# Edits to a minibinder against an Apea-like HEPN domain

The starting design is a 70-residue minibinder that rests mainly through its first and third helices on an Apea-like HEPN domain-containing protein from Gammaproteobacteria. All structures and binding outcomes described here are computed predictions, not measurements.

Target sequence: MNGAIFRQLNIPVELATEFLAVFSRMEYALKSTEFADGGPARVDPAWDRFANHIHERFTQLEDEHLAEAAKFLLEQRPRKQVLRDGRLQFVEQELEQGQRSTQQLLKMVRTVRNNLFHGGKYSPDGEVELGRNEHLIAASLEILKQCRRLHEGVLNSYER

Starting design: SAEDLSPEELKLLIIMGITDEDDAEVEELDEAPIDSETAQELLDFFEKYFGDVDTPRARRVREILERKAQ

Folding the sequences together gives this model.
Amino acid sequence: MNGAIFRQLNIPVELATEFLAVFSRMEYALKSTEFADGGPARVDPAWDRFANHIHERFTQLEDEHLAEAAKFLLEQRPRKQVLRDGRLQFVEQELEQGQRSTQQLLKMVRTVRNNLFHGGKYSPDGEVELGRNEHLIAASLEILKQCRRLHEGVLNSYER
Amino acid sequence: SAEDLSPEELKLLIIMGITDEDDAEVEELDEAPIDSETAQELLDFFEKYFGDVDTPRARRVREILERKAQ
């Protein structure tokens, strides 16, 4: 059932597969470094701490594909799934004042993953513009690939 | 039933089965009629991204794929 939903969004299955695999691997890598939150019963990836830790190195990267991916995610932000009055809704995401751009970007990447993972069939971003879901996924994958190499422990865990 | 799923779509089931908090994707993977060559391809994919993951769900996915690859 969930695989058939990706066909309905007109997304290349190989791209969706790579993004979700890379994202999942990244989360396991984070949890095996200092970027793990939680306790004895549960370990969660510390995405915001990771983003703030790598921020200065991220902003120093000079890569045209990265710059375009970051611009797209921040300017054409994925909508967020929320529950209002017992109903699922997709709402615009505002950029939080005072957050570093790297933290904002990784929040957008997590939103893209969540929308694919949990929302599939009726993505509002896919209805707005032809090719938008593919663009969101490709940009998010670029952000992940660039971020994972900015911390030696995370990169080593990712590649082990 | 997952009879019509391509190898790439079956990889999506593996990813979701490992990361989702319920067993629906793992059960769909277990029920899918997957030939041994495809199951080996899926196992190679699993090893590439999740081979060192030691959770109950990852172990179950590995067991399913190993069984189908025989």
């Amino acid at each position: 059932m969930n695989g058939a939903i990706f066909r309905q969004l007109n997304i290349p299955v190989e791209l969706a597969t790579e993004f979700l695999a890379v994202f999942s691997r990244m989360e396991y890598a984070l949890k095996s470094t200092e970027f793990a939150d939680g306790g004895p019963a549960r370990v969660d990836p510390a995405w915001d701490r990771f983003a703030n830790h790598i921020h200065e190195r991220f902003t120093q990267l000079e890569d045209e594909h990265l710059a375009e991916a970051a611009k797209f995610l921040l300017e054409q932000r994925p909508r967020k799934q929320v529950l209002r009055d017992g109903r699922l809704q997709f709402v615009e995401q505002e950029l939080e004042q005072g957050q570093r751009s790297t933290q904002q970007l990784l929040k957008m990447v997590r939103t893209v993953r969540n929308n694919l993972f949990h929302g599939g069939k009726y993505s509002p971003d896919g209805e707005v513009e032809l090719g938008r879901n593919e663009h969101l996924i490709a940009a998010s994958l670029e952000i992940l690939k660039q971020c994972r190499r900015l911390h030696e422990g995370v990169l080593n865990s990712y590649e082990r | 039933s997952a009879e019509d799923l391509s190898p790439e779509e079956l990889k999506l089931l593996i990813i979701m089965g490992i990361t989702d908090e319920d067993d629906a994707e793992v059960e769909e993977l277990d029920e899918a009629p997957i030939d041994s060559e495809t199951a080996q391809e899926l196992l190679d994919f699993f090893e590439k991204y999740f081979g060192d993951v030691d959770t109950p769900r990852a172990r179950r996915v590995r067991e399913i794929l190993e069984r189908k690859a025989q």

On binder helix 1, Leu12, Ile15, Met16 and Thr19 cover a largely nonpolar patch that includes target Phe6, Thr17, Leu20, Ala21 and Phe117. Helix 3 sets Phe45, Tyr49 and Phe50 along the target helix from Thr17 to Arg25, and the binder's next loop reaches target Arg25, Tyr28 and Arg160. Each candidate is built from the best design so far, called the reference, and compared with it. Edited residues always belong to the binder.

Candidate 1 carries Y49N/D52G. Tyr49 on helix 3 lies against target Ala21 and makes a backbone hydrogen bond to target Arg25, while loop residue Asp52 forms salt bridges with target Arg25 and Arg160. Grafting these edits onto the reference greatly loosens its predicted grip. No reliable bound arrangement emerges, plausibly because an aromatic surface and a complementary charge disappear together.

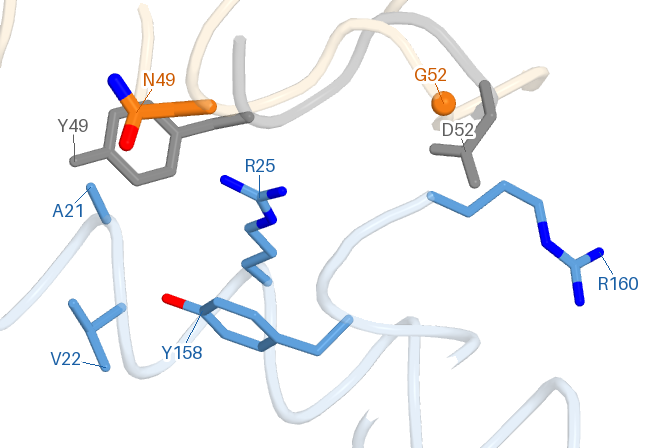
Y49N/D52G near target Ala21, Arg25 and Arg160, with old side chains gray, new ones orange and target residues blue. Each close-up shows one of several predicted models, with close polar atoms joined by dashes; the discussion ignores those that don't recur across predictions.

Candidate 2 carries A32S/D52N, both in loops. Ala32 has no lasting target contact, and Asp52 pairs with target Arg25 and Arg160. The predicted direction for binding is downward. Ser32 stays off the interface, Asn52 hydrogen-bonds to the backbone of target Ser157, and binder Lys48 gains a backbone hydrogen bond to target Arg25. These neutral bonds probably fail to replace the salt bridges.

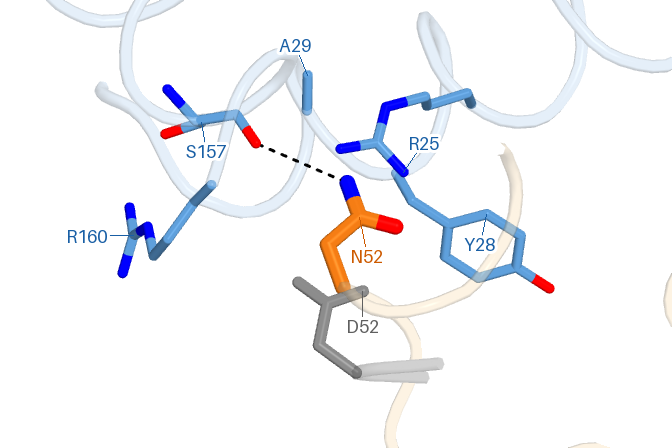
D52N beside target Arg25, Ser157 and Arg160.

Candidate 3 carries T19D/E25R. Thr19 on helix 1 touches target Phe117, and Glu25 on helix 2 hydrogen-bonds to target Asn2. For this variant, the predicted affinity improves, and it becomes the reference. Asp19 still meets target Phe117 and adds a hydrogen bond to target Ser24 and a salt bridge with target Arg113, while Arg25 of the binder finds no steady partner. The new polar bonds likely outweigh the lost one, although neither edit is tested alone.

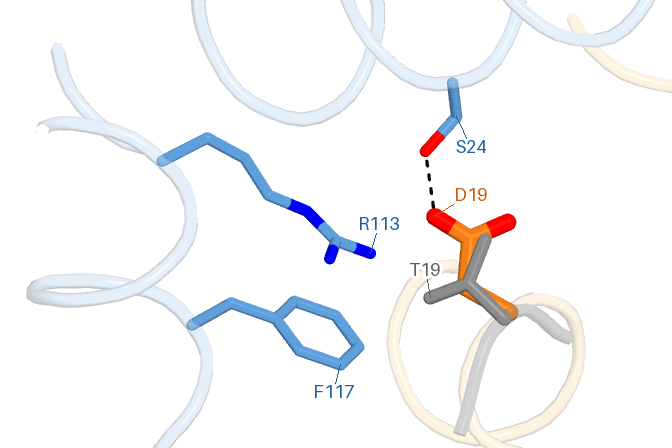
T19D among target Ser24, Arg113 and Phe117.

Candidate 4 carries K11E/L12M on helix 1, where Lys11 contacts target Thr17 and Leu12 contacts target Phe6 and Thr17. This binder falls far short of the reference in modelled binding. Glu11 keeps its partner, whereas Met12 retains target Phe6 but trades Thr17 for Ala16 and Leu20. Flexible methionine may fit less snugly than branched leucine, and the charge reversal may also contribute.

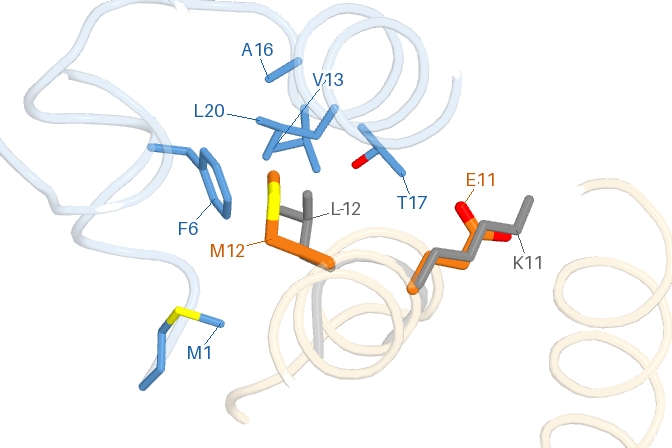
K11E/L12M with target Phe6, Ala16, Thr17 and Leu20.

Candidate 5 carries D4T/L12A. Loop residue Asp4 only grazes target Arg7, and Leu12 sits against target Phe6 and Thr17. The pair is predicted to be unfavorable for binding. Neither new residue holds a contact, and alanine is presumably too short to reach the surface that leucine covers.

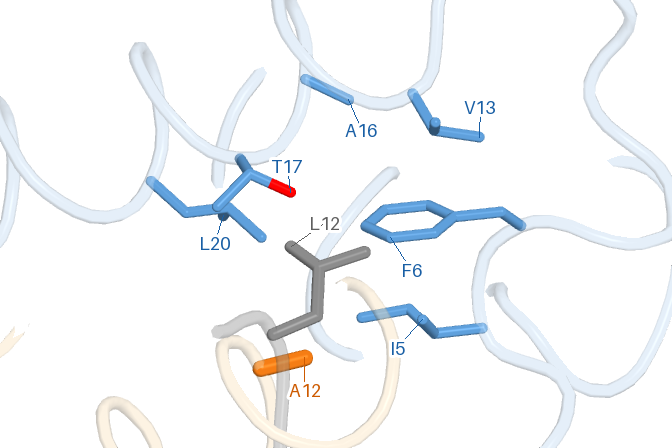
L12A facing target Phe6, Thr17 and Leu20.

Candidate 6 carries E8P/D19K on helix 1. Glu8 lies along target Val13 and Glu14, and Asp19 engages target Ser24, Arg113 and Phe117. Relative to the reference, the edits seem to strongly disfavor complex formation in the prediction. Pro8 keeps both neighbors. Lys19 forms a salt bridge with target Glu27 but brings its positive charge close to target Arg113. Repulsion in place of attraction is a likely cause, though proline may also disturb the helix.

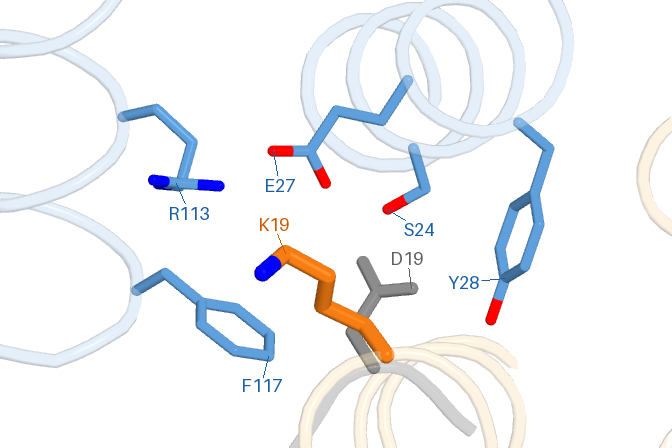
D19K near target Ser24, Glu27 and Arg113.

Candidate 7 carries E9Y/L12Y on helix 1. Glu9 touches target Gly3 and Phe6 and pairs with target Arg7, while Leu12 meets target Phe6 and Thr17. Adding the two tyrosines to the reference loosens its computed grip. Tyr9 rests on target Asn2, Tyr12 contacts target Phe6 and hydrogen-bonds to the backbone of target Phe117, and binder Asp19 settles against target Ser24. These contacts apparently do not repay the loss of the salt bridge and of leucine's fit.

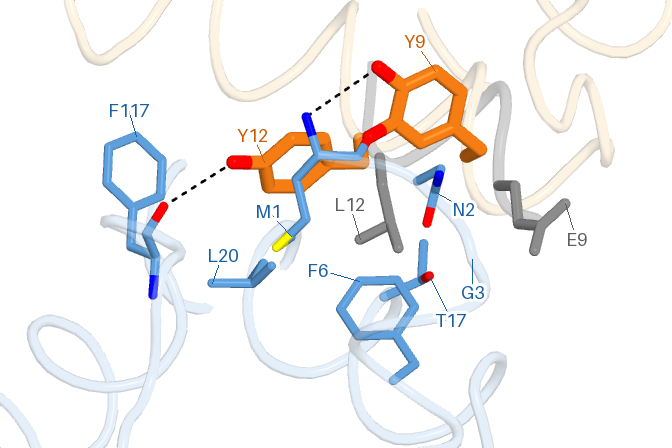
E9Y/L12Y with target Asn2, Phe6 and Phe117.

Candidate 8 carries L5T/F50S/D52V. Loop residue Leu5 touches target Gly3, Phe50 on helix 3 covers target Ser24, and Asp52 bridges target Arg25 and Arg160. Predicted binding moves sharply downward. The binder cannot be placed with confidence, so new contacts are unknown. Losing two hydrophobic side chains and an acid at once could account for the result.

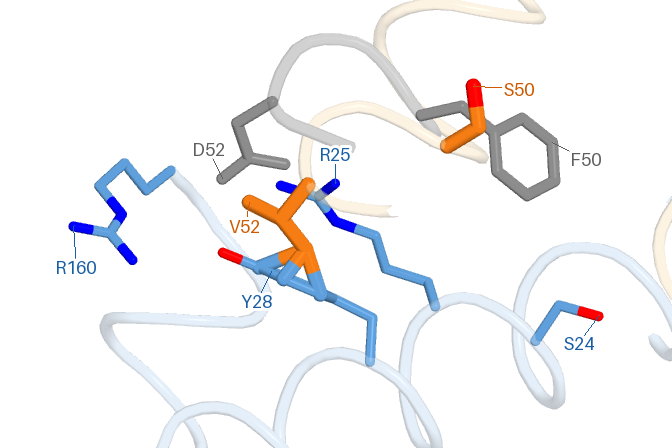
F50S and D52V beside target Ser24, Arg25, Tyr28 and Arg160.

Candidate 9 carries M16A/A32S. Met16 on helix 1 leans on target Phe117, and Ala32 lies in a loop without a stable contact. The computed affinity of this variant improves, making it the new reference. Ala16 still touches target Phe117, and Ser32 remains unengaged. The contacts do not explain the gain, but they suggest that position 16 needs no long side chain.

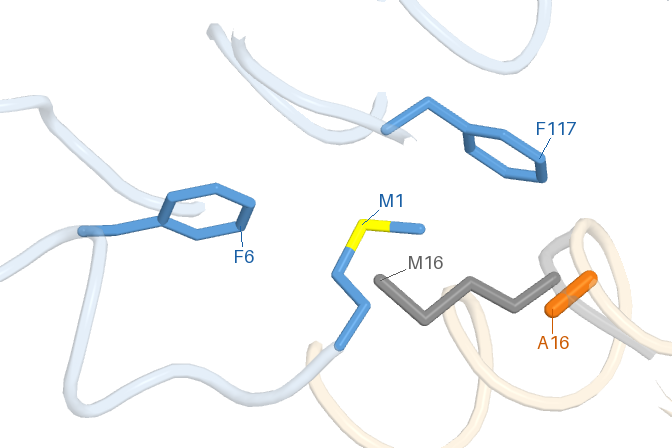
M16A near target Met1, Phe6 and Phe117.

Candidate 10 carries F50D/D52Q. In the reference, Phe50 rests on target Ser24 and Asp52 pairs with target Arg25. This binder is predicted to underperform the reference by a wide margin, and it adopts no dependable position on the target. As in candidate 8, the ring and the neighboring loop charge go together, and an acid at position 50 appears to be no substitute.

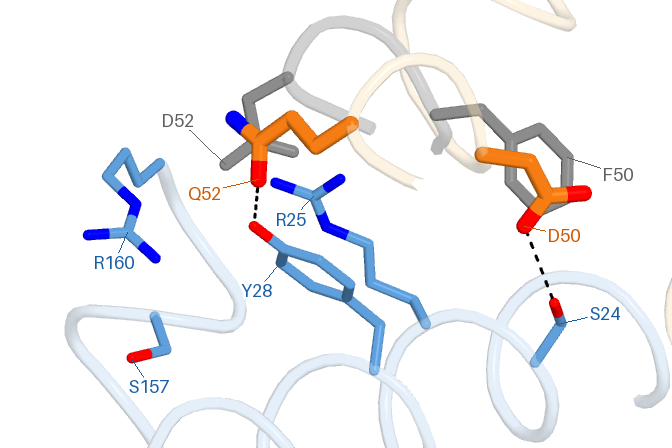
F50D/D52Q with target Ser24, Arg25 and Tyr28.

Candidate 11 carries E8L/D52H/V53M. Glu8 contacts target Val13 and Glu14 and hydrogen-bonds to target Thr17. In the loop, Asp52 pairs with target Arg25 and Val53 touches target Tyr28. The combination is unfavorable for modelled binding. Leu8 keeps only target Val13, His52 lies against target Arg25, Tyr28 and Arg160, and Met53 stays on target Tyr28. Binder Lys48 gains a backbone hydrogen bond to target Arg25, and binder Phe50 reaches target Ala21. The added contacts seem worth less than the bonds made by the two acids.

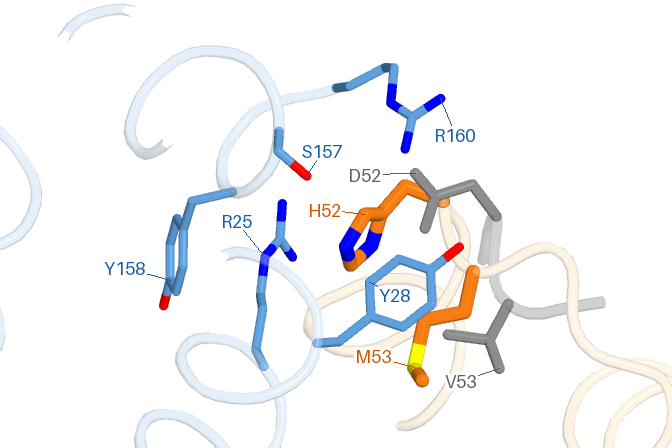
D52H and V53M near target Arg25, Tyr28 and Arg160.

Candidate 12 carries L12M/F45W. Leu12 now contacts target Met1, Phe6 and Thr17, and Phe45 on helix 3 covers target Thr17 and Ala21. Compared with the reference, these edits are expected to strongly disfavor complex formation. Met12 exchanges target Thr17 for Leu20 and Phe117, and Trp45 merely brushes target Ala21, although binder Asp52 gains contact with target Arg160. Both edited positions leave target Thr17, which may explain the decline.

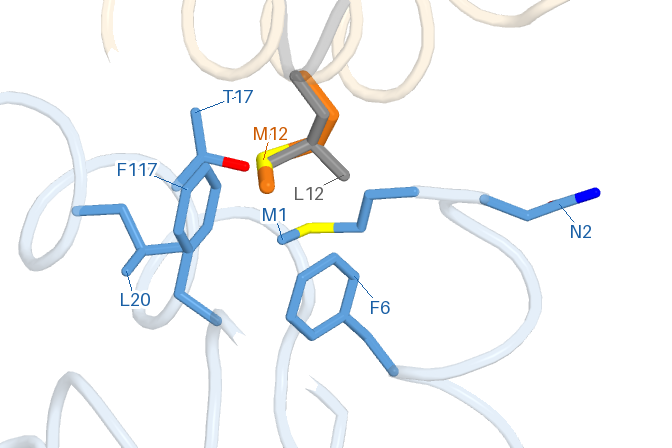
L12M among target Met1, Phe6, Thr17, Leu20 and Phe117.

Candidate 13 carries D19A/F50M. Asp19 bonds with target Ser24 and Arg113 and touches target Phe117, while Phe50 also meets target Ser24. The direction of predicted binding is steeply downward, with no trustworthy bound structure. Alanine cannot make aspartate's polar bonds and methionine lacks a flat ring, so both helices probably lose their hold around target Ser24.

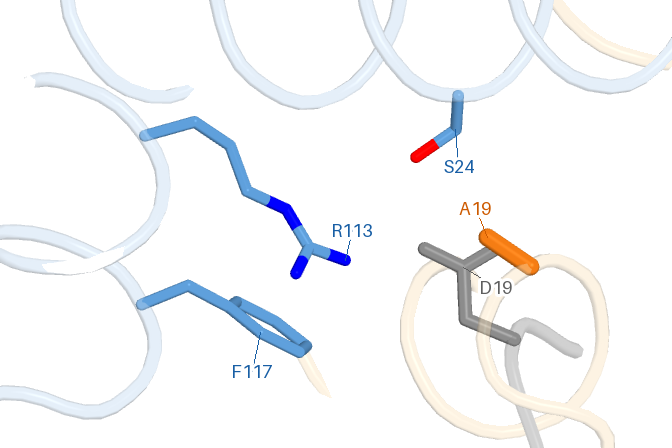
D19A beside target Ser24, Arg113 and Phe117.

Candidate 14 carries L12M/D52N. Leu12 sits against target Met1, Phe6 and Thr17, and Asp52 pairs with target Arg25. For this variant, the expected affinity declines steeply. Met12 contacts target Phe6, Thr17 and Leu20, and Asn52 touches target Arg160. Binder Ile15 reaches target Phe117, and binder Lys48 adds a backbone hydrogen bond to target Arg25. The missing salt bridge probably matters. Methionine keeps target Thr17 here, so losing that contact cannot explain every L12M result.

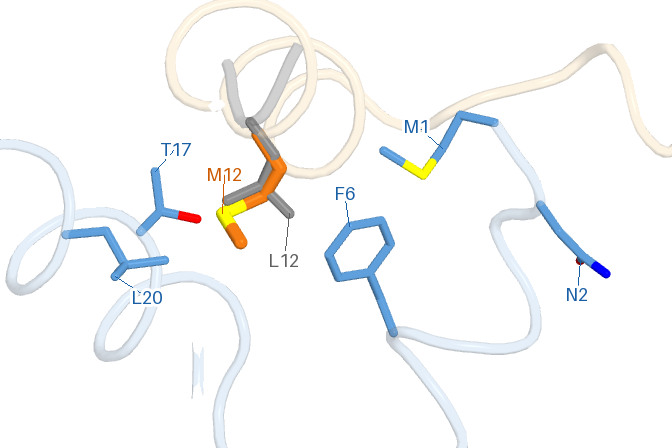
L12M with target Met1, Phe6, Thr17 and Leu20.

Candidate 15 carries P7I/D20L/E28A. Pro7 and Asp20 on helix 1 and Glu28 on helix 2 have no persistent target contacts in the reference. This binder outperforms the reference in predicted binding and replaces it. Ile7 and Ala28 stay off the interface, while binder Leu20 and Ile15 now meet target Phe117 and binder Ala16 leaves it. Better hydrophobic cover of that ring is a plausible reason, though the three edits are not separated.

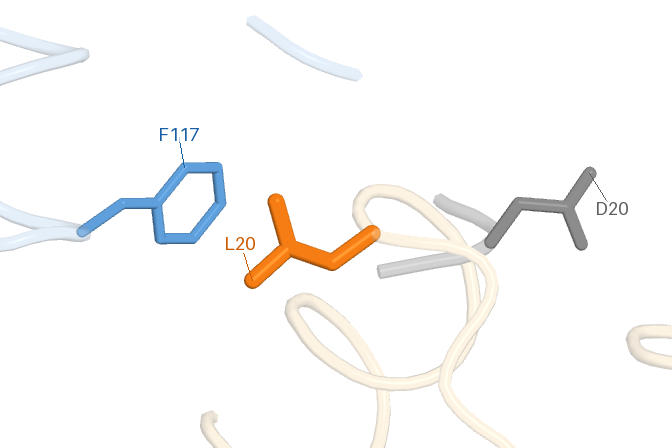
D20L next to target Phe117.

Candidate 16 carries E8L/Y49R/F50W. Glu8 contacts target Val13, Glu14 and Thr17. Tyr49 lies across target Ala21, Val22 and Arg25, with a backbone hydrogen bond to the last, and Phe50 covers target Ser24 and Tyr28. Relative to the reference, the edits are predicted to heavily disfavor complex formation. No convincing placement results. Arginine may be repelled by target Arg25, tryptophan may be too bulky, and leucine cannot make glutamate's hydrogen bond to target Thr17.

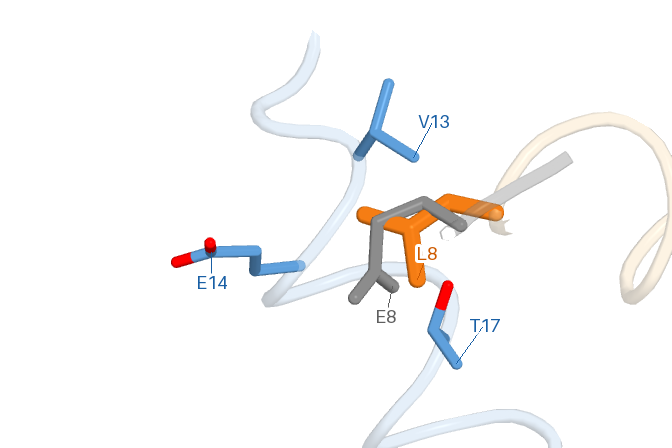
E8L near target Val13, Glu14 and Thr17.

The best design overall is candidate 15, which accumulates P7I/M16A/T19D/D20L/E25R/E28A/A32S. Its predicted binding is far better than that of the starting design, and its interface is modelled with confidence.

Final design: SAEDLSIEELKLLIIAGIDLEDDARVEALDESPIDSETAQELLDFFEKYFGDVDTPRARRVREILERKAQ

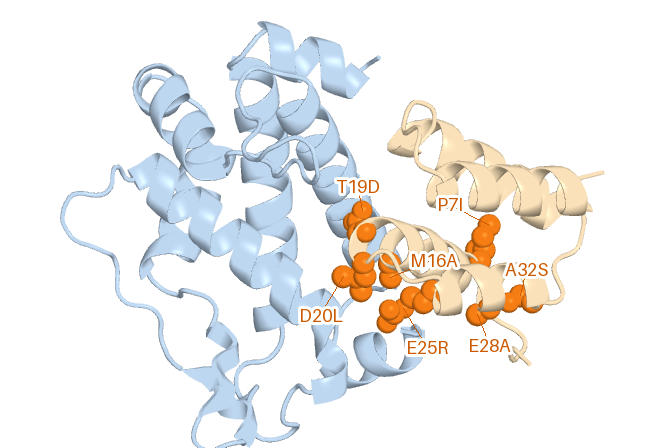
The final complex, with the target pale blue, the binder pale orange and side chains that differ from the start as orange spheres.

Against this target, the predictions favor a hydrophobic center flanked by acids. On helix 1, the branched side chains of Leu12, Ile15 and Leu20 together cover target Phe6, Thr17, Leu20, Ala21 and Phe117, and alanine suffices at position 16. The rings of Phe45, Tyr49 and Phe50 on helix 3, followed by Val53, track the target helix from Thr17 to Tyr28. Among the binder's acids, Asp19 engages target Ser24 and Arg113, Asp52 pairs with target Arg25 and Arg160, and Glu8 hydrogen-bonds to target Thr17.

The predictions disfavor designs that remove the negative charge at binder position 19 or 52, replace Leu12 with alanine, methionine or tyrosine, or exchange the aromatic residues of helix 3, even when new contacts appear elsewhere. Because every candidate combines edits, these preferences for individual positions remain inferences.